Student: Which surface of this bacterial Nudix hydrolase domain-containing protein does the binder cover?

The target is: MQPNRIRPLAIGVFRHDSRILVFEGCDPVTQQTFYRPPGGGIEFGEYGHQALAREIREEIGAEIDGVCYLGTLENIFTLNGRPGHEIVRVYAASFVAQAFYERPEFDGREDDGSRFRCLWQPLAAFVTGQARLVPEELLALLGQGAGHVA

The starting binder, a 94-residue minibinder, is: MRRRSRAERVRRKIVAAEILLLEELASESKDPEVRRILREAWREGARHFRRGDLEAAFRALDRALEDPEVRREFGEIIPDFEEVLEEFRERARR

Folding the sequences together gives this model.
Amino acid sequence: MQPNRIRPLAIGVFRHDSRILVFEGCDPVTQQTFYRPPGGGIEFGEYGHQALAREIREEIGAEIDGVCYLGTLENIFTLNGRPGHEIVRVYAASFVAQAFYERPEFDGREDDGSRFRCLWQPLAAFVTGQARLVPEELLALLGQGAGHVA
Amino acid sequence: MRRRSRAERVRRKIVAAEILLLEELASESKDPEVRRILREAWREGARHFRRGDLEAAFRALDRALEDPEVRREFGEIIPDFEEVLEEFRERARR
């Protein structure tokens, strides 16, 4: 039995027209849809901002700039019936290429070749609970960091 | 960060959403006076929010959302946003 681990992650918050870029996930056990900003695990020897740039390049094929640290969140959850525990470093960032801001959706790709959908989701949808944003405290963190928009 | 009640988490989400909305509207406004009103409100709201004073944050943000000139320029966005927040508040009382 593999022991549970706390995972360090870096995620990027990209803002455009009162929307943020998120990918859509679904818990196959509960059938709940959730949304989180793109990013991924921080590797040994990597700073969080380096991990973010690498993950965005790998997943989306994009270069980023204007990276600004916003804060760190704890995310403790259950997904697919299994416990998860993450320490999530959160950054504001911008895409270098404007094309990413002009498309309402585009595909991302995991290391295993699976695809996921990235979309510009309105902030209001997360407030009402129409769309579930994770980590749970992310919206509050964004409000605390207002004024440092990249 | 200490663990918060469900009601407190809801109120924090509302404040954050208002701050982010006003910040965005300030960047879009074509009227210098409206821009000033929005900037003053979201910056003051954010200061109160960072120190945990949600009531003061709400008061600062609501002043801008209720401003007649702000509502004139953003007359469709603000009422739609307010309807969404009111629905959320009703559900959060459970």

Tutor: Binder helices 1, 2 and 5 cover a largely helical patch near the target's C-terminus, plus a neighbouring strand and loop. All structures and effects on binding here are computed, not measured, and reflect how a structure prediction model judges the interface.

Student: What does L20Q do in helix 1?

Tutor: It is predicted to destabilize the complex. Binder L20 nestles against target L123, L142 and G143, and with glutamine the model cannot place the binder reliably. A polar amide probably suits this greasy patch poorly.

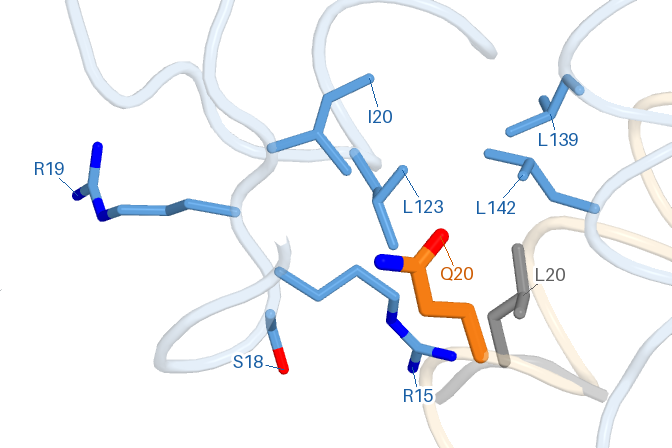
L20Q overlaid on the earlier pose near target L123, L139 and L142, with the old side chain gray, the new one orange and target residues blue. Dashes in these pictures mark polar contacts in a single prediction; the text goes by what most predictions agree on, which may be fewer bonds.

Student: And K13V, on the same helix?

Tutor: This variant is less likely to bind, by the model. Binder K13 lies against target L139, while the valine variant has no dependable pose, leaving the cause unclear.

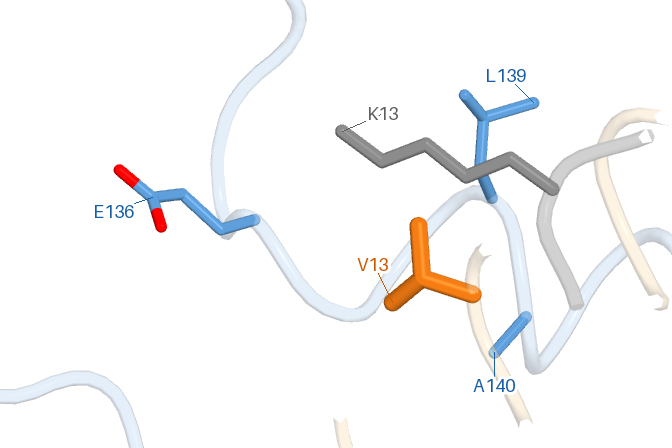
K13V beside target E136, L139 and A140.

Student: What about removing a charge with E23Q?

Tutor: That is expected to reduce affinity. Binder E23 forms a salt bridge with target R15. Glutamine is similar in size but neutral, and the docking becomes uncertain, suggesting that the charge pair helps hold the starting design.

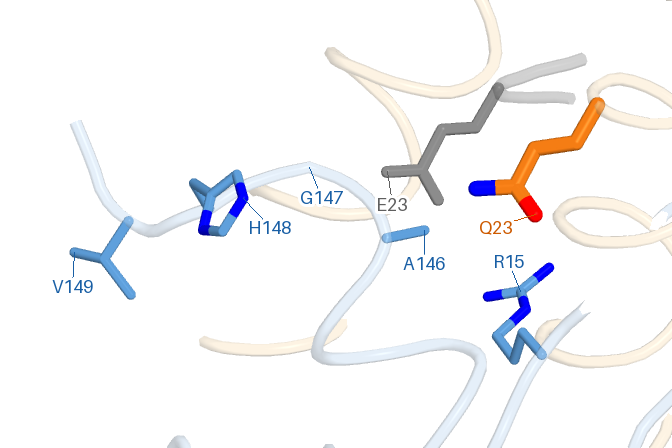
E23Q with target R15 and H148.

Student: How does R12M fare?

Tutor: It is predicted to destabilize the complex, so the start remains the running best. Binder R12 only grazes target E137, A140 and Q144, yet methionine leaves no trustworthy pose. A positive charge near E137 may be useful.

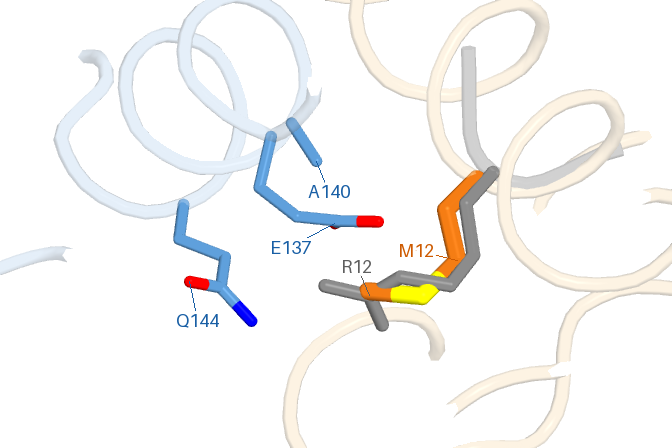
R12M overlaid on the earlier pose, near target E137, A140 and Q144.

Student: Moving to helix 2, what happens with A46Q?

Tutor: It is expected to enhance affinity and becomes the running best. Binder A46 scarcely reaches target G143, whereas glutamine hydrogen-bonds to that residue's backbone and rests against target Q144. This apparently outweighs binder W42 losing contact with target A146 and G147.

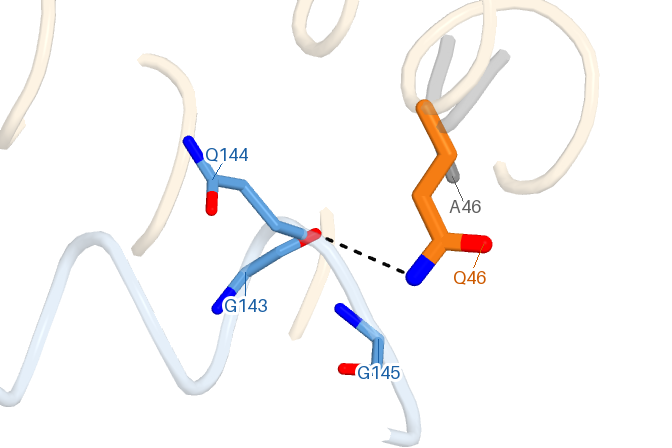
A46Q beside target G143, Q144 and G145.

Student: Suppose I19T and L21A are added together in helix 1?

Tutor: The model finds binding far less likely. Binder I19 sits against target G143 and binder L21 brushes target S18, but the variant cannot be placed with confidence. Both mutations remove hydrophobic bulk, and neither can be blamed alone.

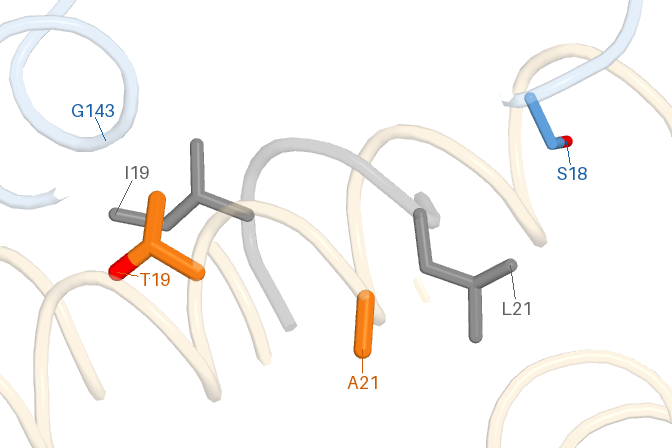
I19T and L21A with target S18 and G143.

Student: What about R12K with L85E, in helices 1 and 5?

Tutor: The pair is predicted to stabilize the complex greatly, and both carry forward. In the preceding design, binder R12 forms a salt bridge with target E137, and binder L85 touches target V127. Neither replacement keeps a steady contact, and binder E23 loses its bridge too. However, binder A16 gains target A140, and binder L20 gains target V127 and L139. Helix 1 may seat better, though the credit cannot be divided.

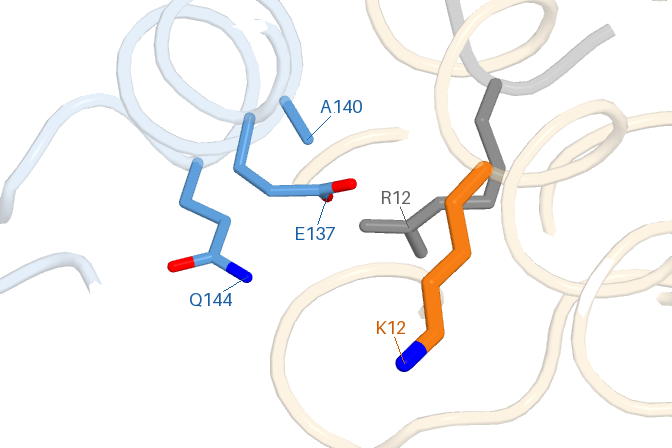
R12K near target E137, A140 and Q144.

Student: How does V84Q affect things in helix 5?

Tutor: It is expected to reduce affinity sharply. Binder V84 leans on target T128. Glutamine keeps that contact and adds hydrogen bonds to the backbone of target V127 and T128, but binder F88 loses target L139, and binder E87 and R91 lose target G129. The new bonds may come at the cost of the helix's overall fit.

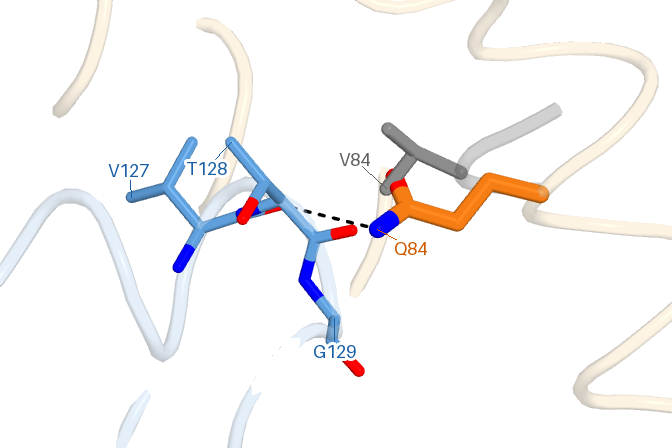
V84Q beside target V127, T128 and G129.

Student: And R50Y in helix 2?

Tutor: By the model, binding becomes less likely. Binder R50 lies along target Q144 and hydrogen-bonds to its backbone. Tyrosine meets target H148 instead, which seems a poor trade, even with binder R9 now touching target E137.

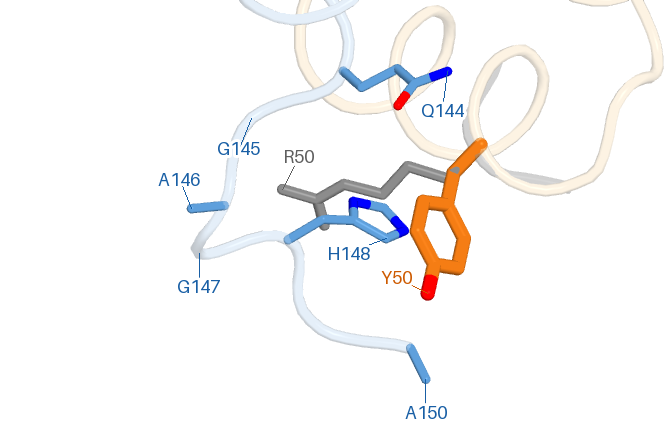
R50Y with target Q144 and H148.

Student: What if position 46 changes again, with Q46T?

Tutor: That is predicted to destabilize the complex severely. Binder Q46 bonds to the backbone of target G143, while threonine makes no lasting contact, and binder F49 and R50 lose some packing. Like alanine, threonine is probably too short. Binder W42 regains its earlier contacts without rescuing the variant.

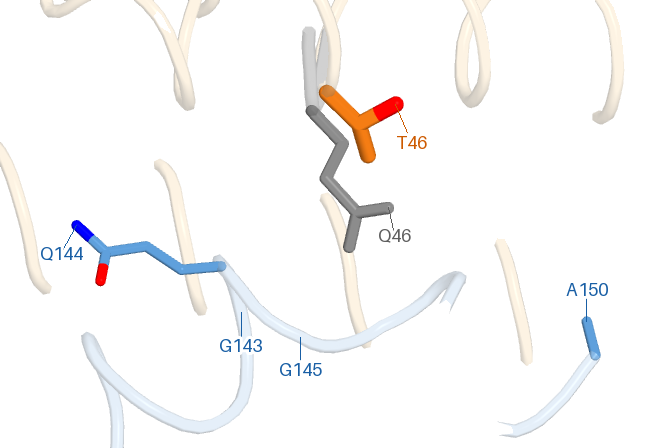
Q46T near target G143, Q144 and G145.

Student: What do two arginines, P79R and V84R, do?

Tutor: Together they are expected to reduce affinity greatly. Binder P79, in a loop, and V84 both rest on target T128. Binder R84 still touches it but R79 does not, and binder L20 loses target V127 while F88 loses target L139. Compact nonpolar residues may fit best here, although the two effects cannot be separated.

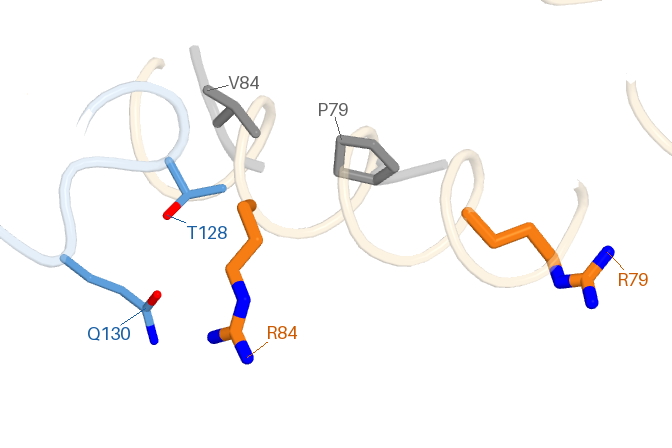
P79R and V84R near target T128 and Q130, with the old binder overlaid on the new pose.

Student: Back in helix 1, what comes of E24V?

Tutor: It is predicted to stabilize the complex, and it joins the running best. Binder E24 hydrogen-bonds to target S18, whereas valine packs against S18 and L123, plausibly extending the hydrophobic contact around binder L20. Binder S27 takes over the bond to S18, binder L21 reaches target V127, and binder E23 pairs with target R15 again.

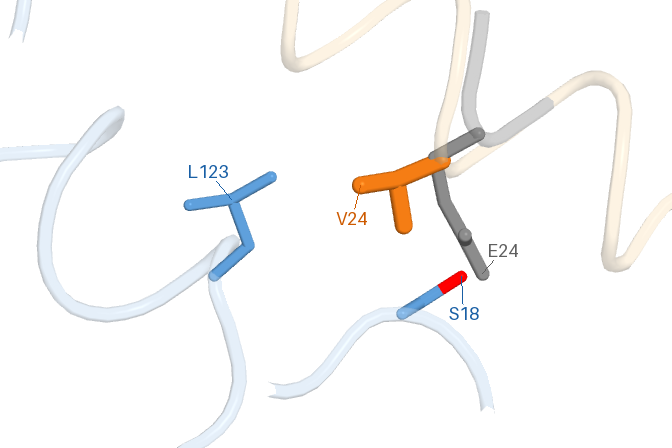
E24V beside target S18 and L123.

Student: How about F49L in helix 2?

Tutor: That variant is much less likely to bind, by the model. Binder F49 covers target G143 and Q144, which leucine hardly reaches, and contacts along helix 1 rearrange. Glycine leaves the backbone exposed, and a broad aromatic ring probably covers it better than a branched side chain.

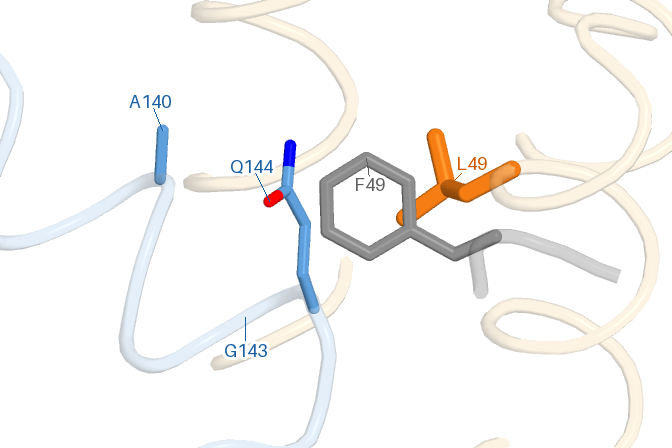
F49L with target A140, G143 and Q144.

Student: What does A16G do in helix 1?

Tutor: Predicted affinity is essentially unchanged, and the running best keeps alanine. Binder A16 touches target A140, while glycine only skims that area. New contacts from binder R9 to target E137 and binder K13 to target L139 may compensate.

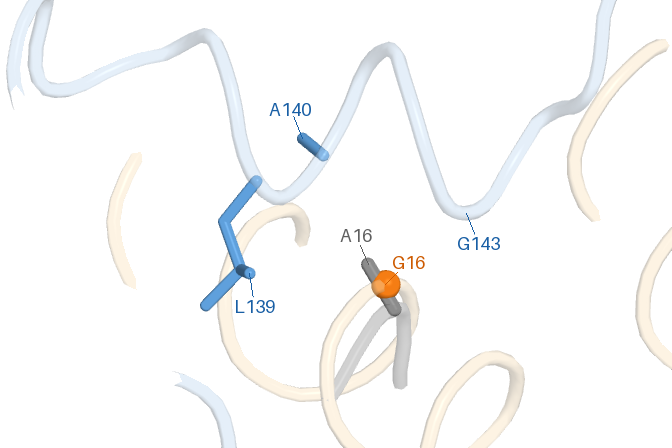
A16G near target L139, A140 and G143.

Student: And K13V, now on the current running best?

Tutor: This time the complex is predicted to be about as stable, and lysine stays. Binder K13 now forms a salt bridge with target E136, which valine exchanges for packing against target E137 and L139. Perhaps the remodelled interface tolerates a change that the starting one cannot.

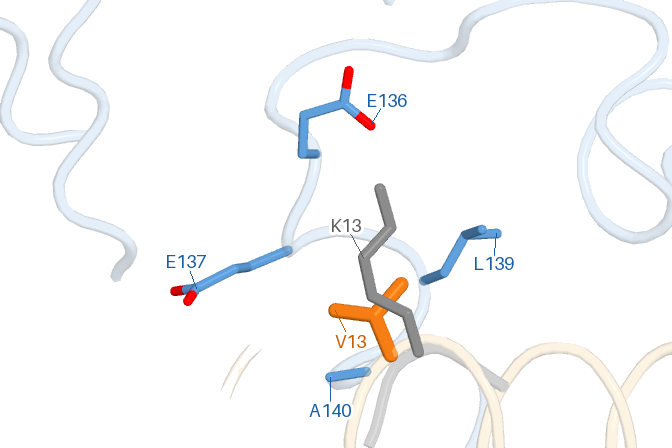
K13V with target E136, E137 and L139.

Student: What happens when A16V is combined with E87I in helix 5?

Tutor: A large reduction in affinity is expected. Binder V16 still touches target A140, and binder I87 packs against target G129, which glutamate only grazes. Yet binder I19 and F49 lose target G143, and binder Q46 loses target Q144. Valine might wedge the surfaces apart, but no variant isolates it.

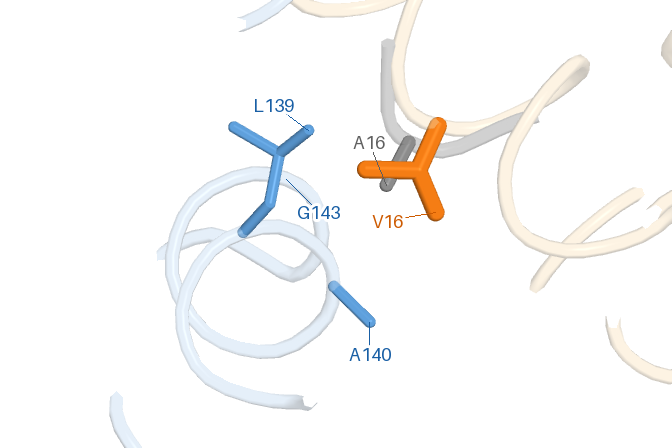
A16V beside target L139, A140 and G143.

Student: What about adding a hydroxyl in helix 5, with F88Y?

Tutor: It is predicted to destabilize the complex markedly. Either ring contacts target L139, and tyrosine adds a hydrogen bond to the backbone of target F126. These contacts do not explain the loss.

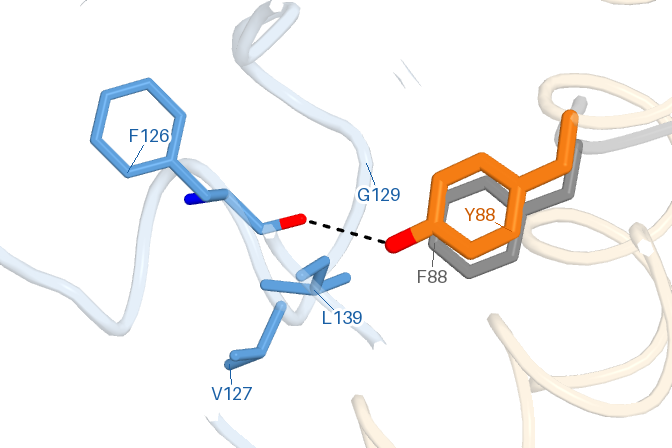
F88Y near target F126, V127, G129 and L139.

Student: Which design comes out best overall?

Tutor: The one carrying R12K, E24V, A46Q and L85E, which the model finds far more likely to bind than the start.

Its sequence is: MRRRSRAERVRKKIVAAEILLLEVLASESKDPEVRRILREAWREGQRHFRRGDLEAAFRALDRALEDPEVRREFGEIIPDFEEVEEEFRERARR

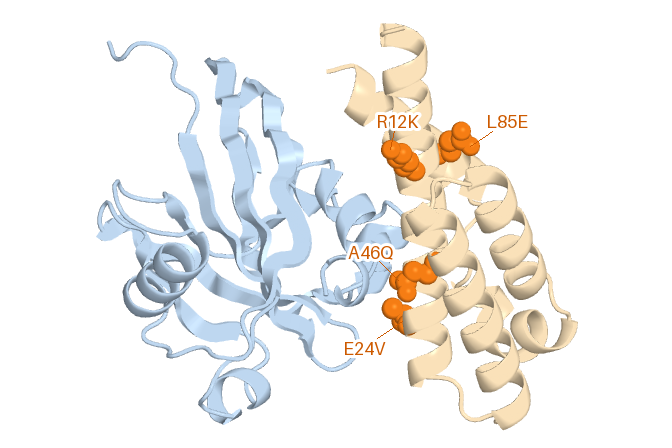
The whole final complex, with the target pale blue, the binder pale orange and side chains that differ from the start as orange spheres.

Student: So what does this target want from a binder?

Tutor: The predictions favor a hydrophobic face on helix 1, with binder L20 against target V127, L139 and L142, and binder V24 against target L123. Around target G143 and Q144, they favor an aromatic ring at binder position 49 and long hydrogen-bond donors, Q46 and R50, that reach the backbone. At the edges, they favor binder E23 opposite target R15, compact P79 and V84 on target T128, and F88 on target L139. Binder K12 and E85 are supported only as a pair, and position 16 accepts alanine or glycine.

The predictions argue against glutamine at binder positions 20 or 84, smaller side chains at 46 or 49, and tyrosine at 50 or 88. An extra hydrogen bond is no guarantee of better predicted binding, so check what happens to the packing around it.